Scientist: A phenylalanine of the target, a GAF domain-containing protein, lines the pocket where this minibinder's last residue lies.

The target is: MIADICNRIADRNTPLQQALGLCGTAIDNGLFTAMRFHADLMEVERIYSTLPDVYPVSGRKPKRDTAWGEKVLVQQQVNNGFGPADIEWAFSDHETILGLGLTAVLNIPVVRGGKVLGTINFLRGDQPFSLQDINSGQRLAAALVDRADL

The starting binder is: DAEARAFIERHLTPPYVRAYQRSVREQPEAYQAALAEYGIVLSPEAGPEELRADMRQALRVAGPEGLKEFVSYFQF

Folding the sequences together gives this model.
């Protein structure tokens, strides 16, 4: 299951948007996004979204001197948050996120050779992401690393 | 046009205005630098009317894609 998805993601013949869509199918969620990291500017750019009417593919978000950016982009740690306080800590638009019924978040850095290429991000309703979800997400991130187009 | 107007109305909500205000308050120099090409002066005190004008300016400067880009700067 996860291994087959990861093989398809790592297959360079799979178009990038299809590979990102496969990531979003692998862990139960209500919202999946993928971000490209622009390290020279310390910005992230949303390049995939399962709710494009709310979170369109576009734009860059500065993460310099943010707690989330320090944790995920600098320290290269997974963010696994649950509940309104954790959502508010992570995101300036936490009210929109909570208004969609999303109370759990899993942010996973995609890291190649010590450098963050981007993040994959899962949000869902009132059920925290498990250790198994984290492990699955890290395997998905590893499968993305070998792609030239990320 | 009708699509751009609908997009603005869909996204210009009280929660979004507060997301904008928090973003600009917490990272004023970063957001101002990131959005320099739009010619928009950001303010943490901006309300819905000011933000609507900013969205229209982004649309004028960079079209529907520029409007989308501007809106997403203040989202997750």

How do they meet?

Colleague: The binder lays its second and fifth helices against the target, helped by the first and third. Both the structures and each swap's effect on binding are computed, not measured.

Scientist: Starting from that binder, does Y16S/S72H improve complementarity with the target?

Colleague: No, predicted binding worsens greatly. Binder Y16, in helix 2, only grazes target T96, while S72, in helix 5, hydrogen-bonds to the backbone of target S58. The variant has no reliable placement, and neither swap can be singled out.

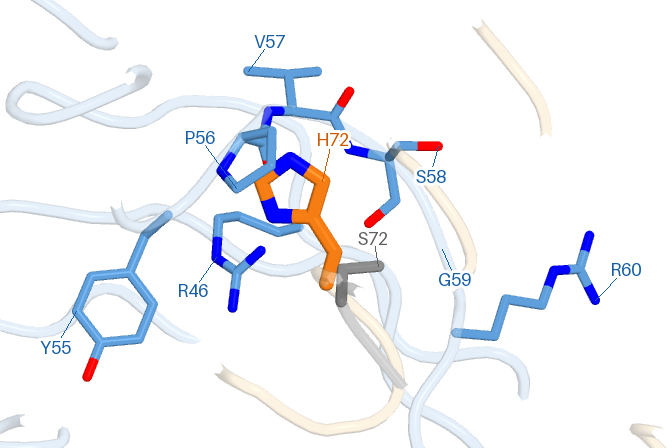
S72H laid onto the earlier pose near target R46 and S58, with the old side chain gray, the new one orange and target residues blue. Only one of the repeated predictions is pictured each time, with dashes for its possible hydrogen bonds; a bond that most other predictions lack is treated as absent in the text.

Scientist: Is K68R/F76I harmful or helpful to the complex?

Colleague: Very harmful, by prediction. Binder K68 merely brushes target S58, but the terminal F76 fills the pocket formed by target L31, T33, Y55, F91, I97, N121 and L123. Branched isoleucine may fit it poorly, though no dependable structure emerges to show that.

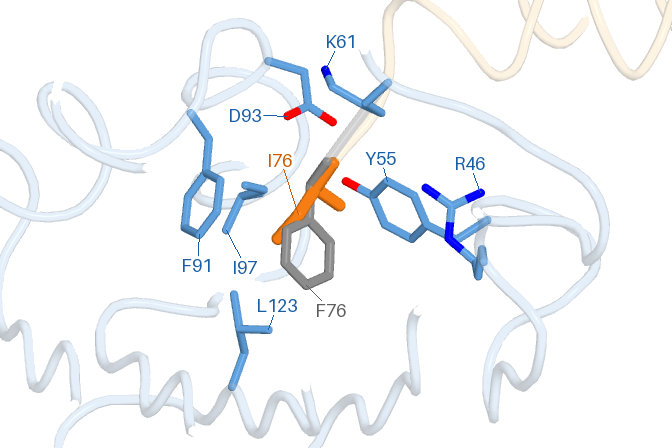
F76I among target Y55, F91, I97 and L123.

Scientist: What's the verdict on R22N?

Colleague: Unfavourable, with weaker predicted binding. From helix 2, the arginine hydrogen-bonds to the backbone of target E88 and F91 and rests against S92. Asparagine bonds only to the target's S92 backbone, probably for lack of reach.

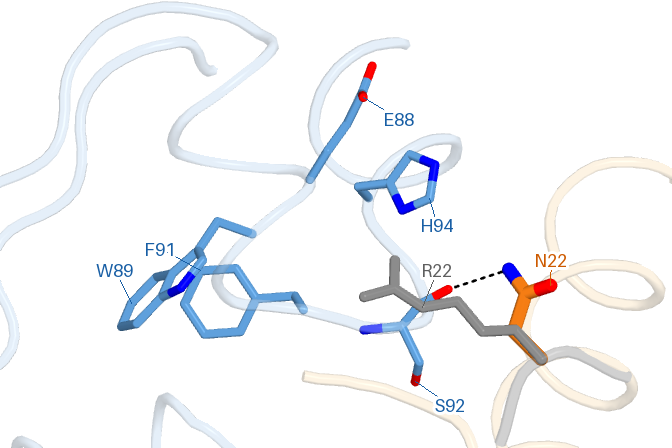
R22N beside target E88, F91 and S92.

Scientist: Does R18L/F76L improve the fit?

Colleague: No, computed binding is far weaker, with no trustworthy pose. The binder gives up R18's salt bridge to target E95 along with the ring in the pocket, and either loss could be responsible.

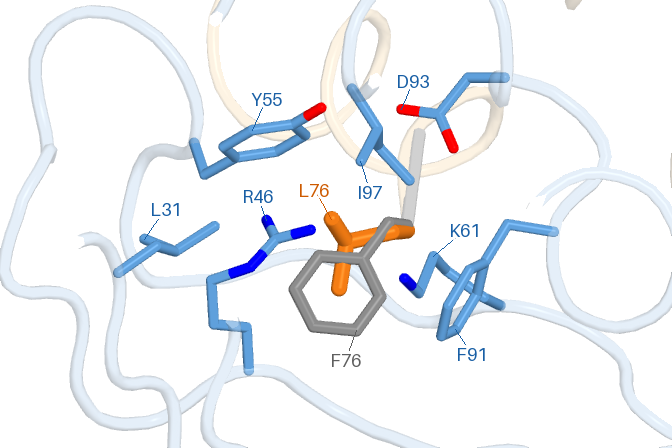
F76L near target L31, Y55, F91 and I97.

Scientist: Is R22V harmful or helpful?

Colleague: Harmful, the prediction says. Valine just skims target S92 and cannot make arginine's side-chain hydrogen bonds. Elsewhere, binder Q75 gains a backbone bond to target K61, and F76 loses touch with target T33. As with asparagine, a long donor seems to be missed.

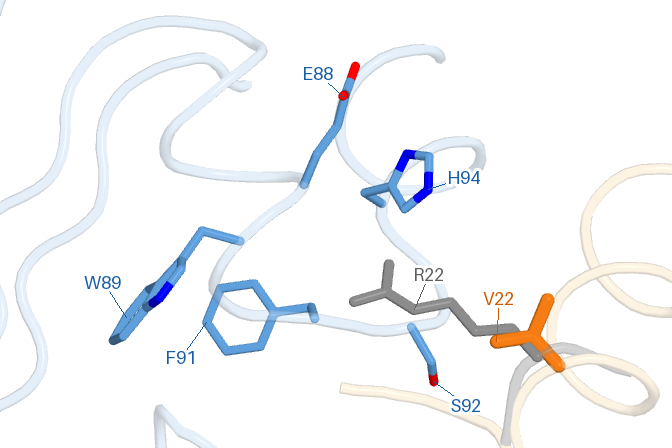
R22V beside target E88, F91 and S92.

Scientist: What's the verdict on A19G/F74L?

Colleague: Strongly unfavourable for modelled binding. Binder A19 sits against target D93, and F74 lightly touches target S92 and D93. Glycine might loosen helix 2, or leucine might disturb packing around helix 5, but the variant's placement is too uncertain to tell.

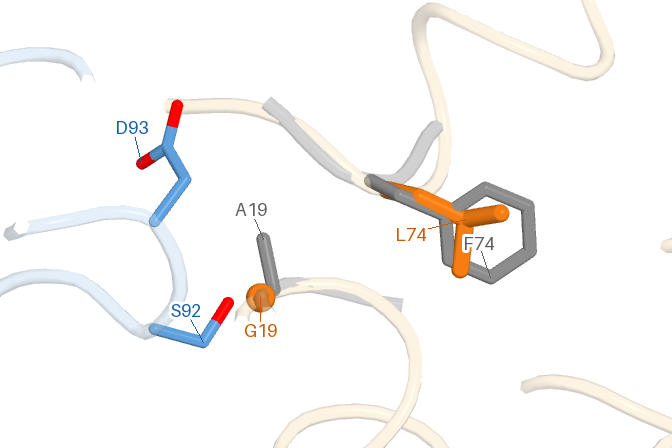
A19G/F74L with target S92 and D93.

Scientist: Does A19H/Q75Y improve complementarity?

Colleague: No, expected binding falls sharply. Both swaps add bulk, one against target D93, the other where binder Q75 bonds to the backbone of target V54 and leans on Y55. Crowding is plausible, though there is no reliable pose to confirm it.

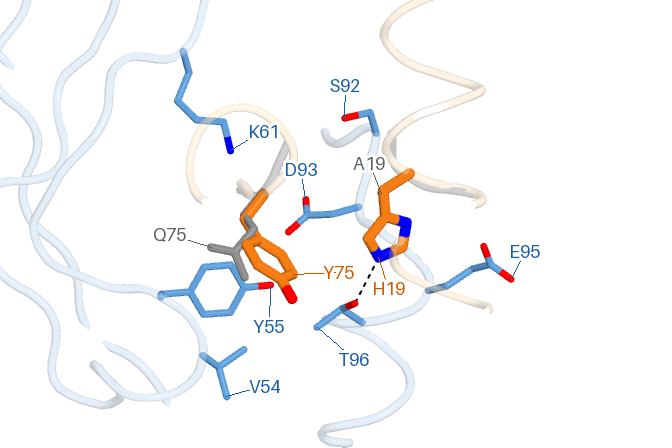
A19H/Q75Y near target V54, Y55, S92 and D93.

Scientist: Is F76M harmful or helpful?

Colleague: Helpful, by prediction, and it becomes the running best. Methionine keeps the packing against target Y55, F91, I97 and L123, and its backbone still bonds to target R46 and D93. It gives up target L31, T33 and N121, so perhaps a flexible, unbranched chain settles more comfortably than a rigid ring.

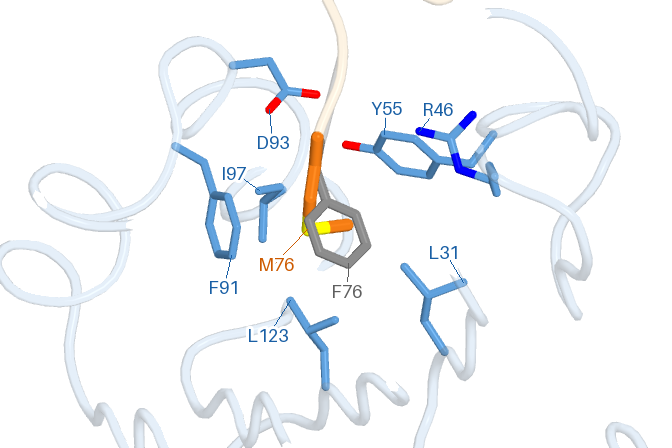
F76M among target Y55, F91, I97 and L123.

Scientist: With M76 carried forward, what's the verdict on A34R?

Colleague: Favourable: predicted binding improves, so R34 stays. In helix 3, alanine hardly reaches target E43, whereas arginine forms a salt bridge with it. That attraction apparently outweighs the nearby positive charge of target R60.

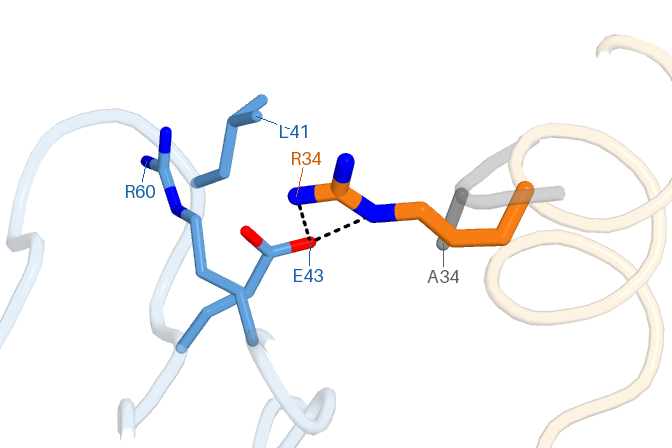
A34R beside target L41, E43 and R60.

Scientist: Does E45D improve the interface?

Colleague: No, computed binding is about unchanged, and the swap isn't kept. Neither acid makes a lasting target contact from this binder loop.

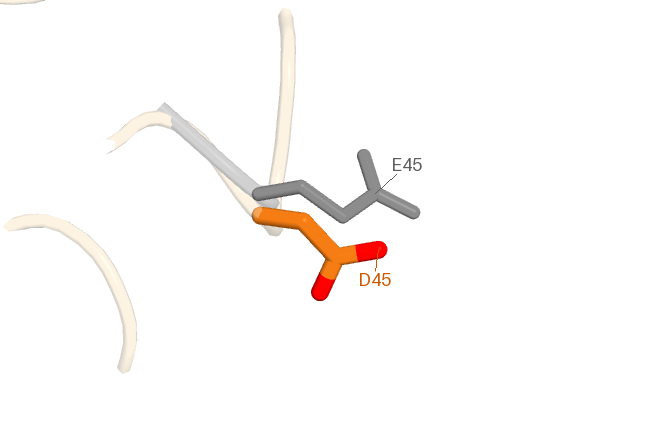
E45D, with no target residue close enough to draw.

Scientist: Is A33R/Y73W harmful or helpful?

Colleague: Helpful in the prediction, and both join the running best. Binder position 33 has no steady target contact before or after. In helix 5, tyrosine rests on target R60, while tryptophan only grazes R60 and K61. The gains appear elsewhere: binder Q27 meets target P62, R34 bonds to the backbone of target R60, and Q75's backbone bonds to target K61. The binder may be seated better, but neither swap can take the credit alone.

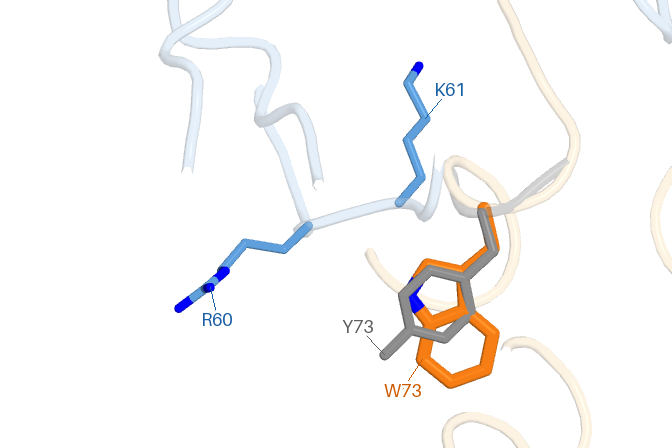
Y73W beside target R60 and K61.

Scientist: What's the verdict on K68R/M76F?

Colleague: Unfavourable, with weaker modelled binding. In the running best, K68 lies against target P56 and S58 and bonds to the V57 backbone, whereas arginine only brushes S58. Phenylalanine regains its wider pocket contacts, but the F76M round favoured methionine, so both swaps may cost something.

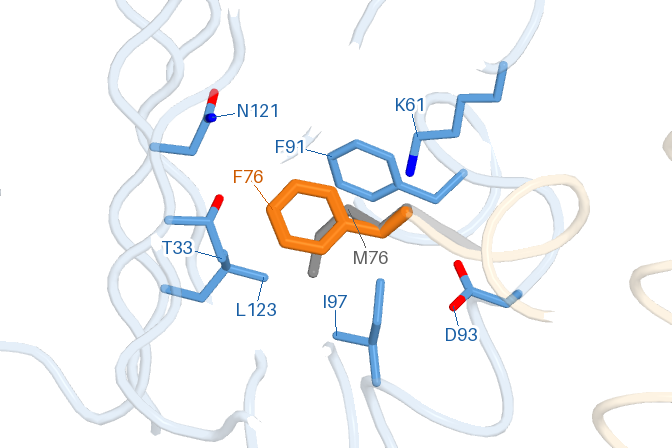
M76F among target T33, F91, I97, N121 and L123.

Scientist: Does R18Y improve complementarity?

Colleague: No, predicted binding is much worse. Helix 2 loses its salt bridge to target E95, and tyrosine makes only glancing contact with target E88, S92 and H94. New packing by binder P15, A19 and R34 doesn't compensate, which suggests the charge pair matters.

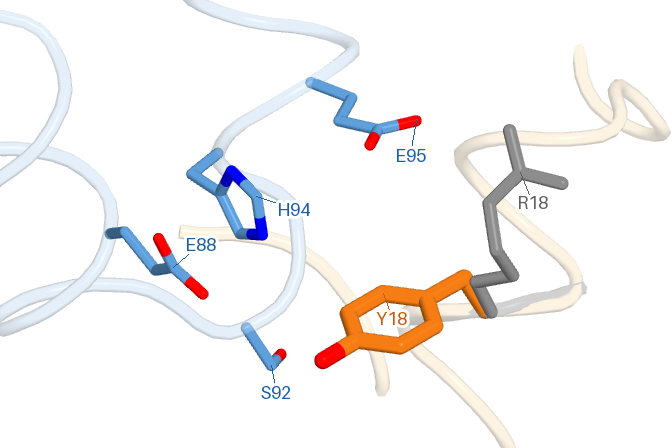
R18Y near target E88, S92, H94 and E95.

Scientist: Is E69Q/S72Q harmful or helpful?

Colleague: Neither; it is predicted to be roughly neutral, so the running best stands. Binder position 69 trades a bond to target S58 for one to the R60 backbone. Position 72 goes from light touches to bonding with target R46 and the V57 backbone. However, binder R34 and Q75 lose their bonds to target R60 and K61, so gains and losses may cancel.

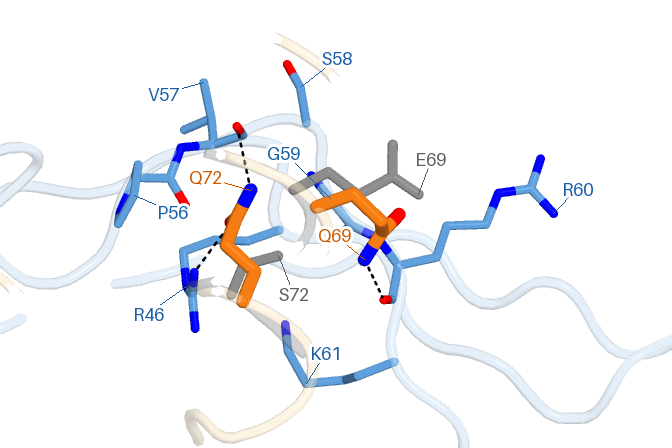
E69Q/S72Q beside target R46, V57, S58 and R60.

Scientist: What's the verdict on R22S/K68N?

Colleague: Very unfavourable for computed binding. Serine loses the bonds to the backbone of target E88 and F91, and binder Q27 slips off target T66. Asparagine keeps hold of target P56 and V57 but not S58. Earlier rounds make losing R22 a likely cause, though K68N may add to it.

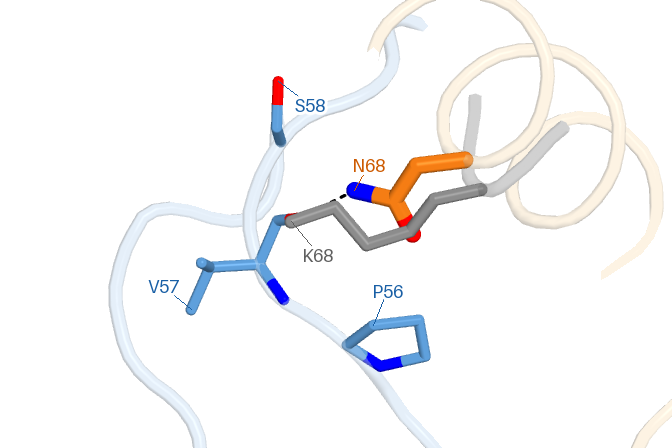
K68N beside target P56, V57 and S58.

Scientist: Does V41R improve the fit?

Colleague: No, expected binding is essentially the same, and valine stays. Neither residue engages the target steadily from this loop, although binder R34 picks up a contact with target P62.

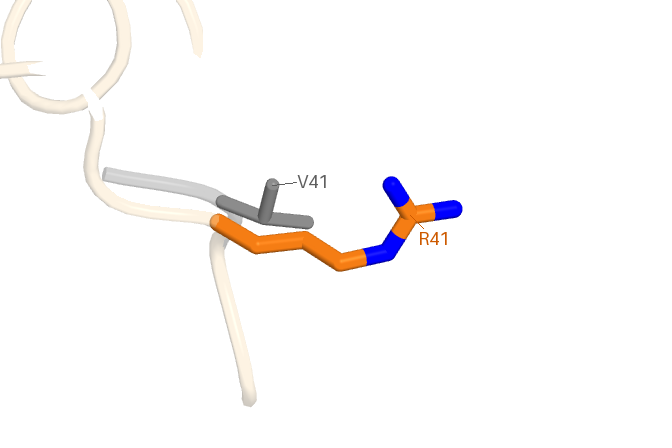
V41R, with no target residue near enough to show.

Scientist: Is P15Y/S72L harmful or helpful?

Colleague: Severely harmful, by prediction, leaving no credible pose. Binder P15 nestles against target E95, and S72 sits lightly by target R46, S58, G59 and K61. Either larger residue could be hard to fit, though the round with glutamine at 72 suggests size alone isn't the problem there.

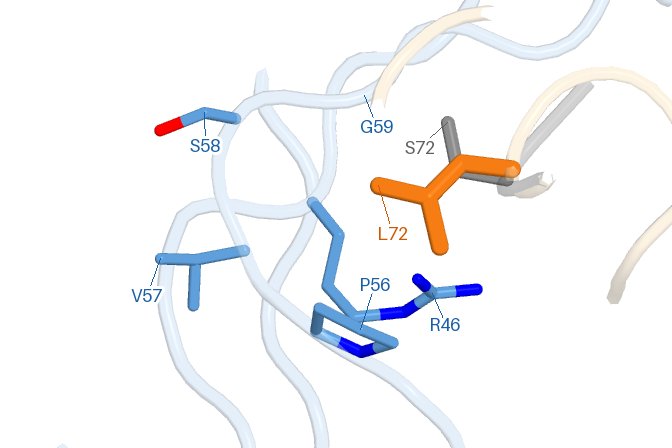
S72L near target R46, P56 and S58.

Scientist: What's the verdict on M76R?

Colleague: Unfavourable, with far weaker predicted binding and no reliable placement. Methionine lies among target Y55, F91, I97 and L123, and burying a charge in such oily surroundings is probably costly.

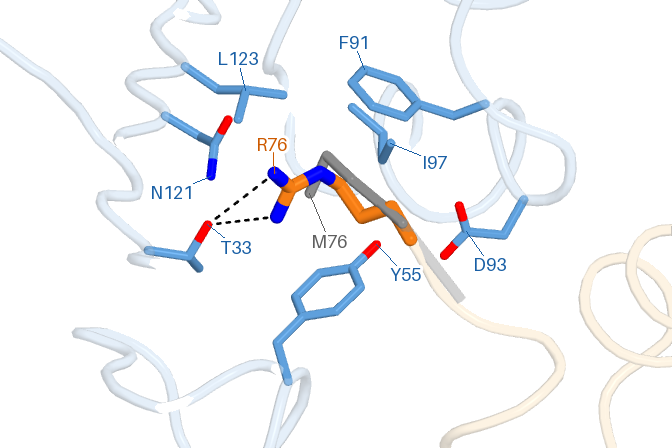
M76R among target Y55, F91, I97 and L123.

Scientist: Does A19T/Q27M improve complementarity?

Colleague: No, modelled binding worsens. Threonine adds a bond to the backbone of target S92, but methionine, in the loop after helix 2, loses target P62 and keeps only T66. Binder R22 also leaves target E88 and F91 for the S92 backbone and E95. Either disruption might explain the decline.

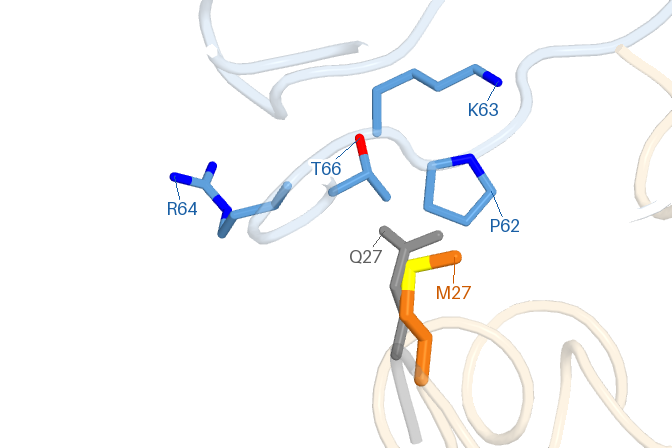
Q27M near target P62, K63, R64 and T66.

Scientist: Which design comes out best overall?

Colleague: The one carrying A33R/A34R/Y73W/F76M, which is predicted to bind far better than the start and has a confidently modelled interface.

Its sequence is: DAEARAFIERHLTPPYVRAYQRSVREQPEAYQRRLAEYGIVLSPEAGPEELRADMRQALRVAGPEGLKEFVSWFQM

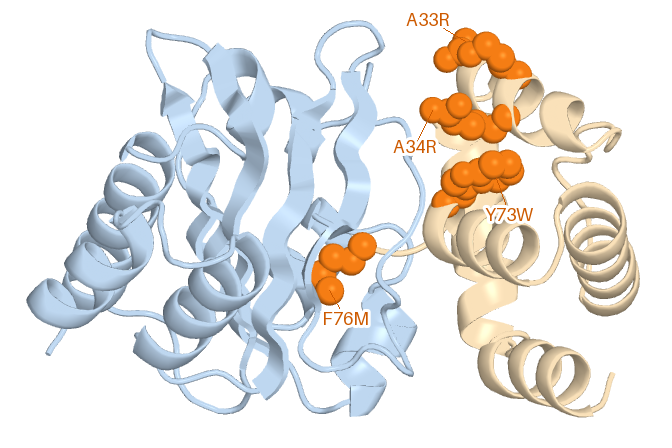
The whole final complex, with the target pale blue, the binder pale orange and side chains that differ from the start as orange spheres.

Scientist: So what does this target want from a binder?

Colleague: The predictions favour a flexible hydrophobic side chain at binder position 76, with methionine ahead of phenylalanine in the pocket around target F91. They also favour arginine at 18 and 34, pairing with target E95 and E43, and at 22, reaching the backbone of target E88 and F91. Binder Q27, K68 and Q75 supply hydrogen bonds along the target loop from V54 to P62. R33 and W73 are supported only as a pair.

They argue against arginine in the pocket, shorter residues at 22 and tyrosine at 18. Branched residues at 76, histidine or leucine at 72, and replacements for A19 look risky too, though each appears only alongside another swap. The loop swaps at binder positions 41 and 45, away from the target, make little predicted difference.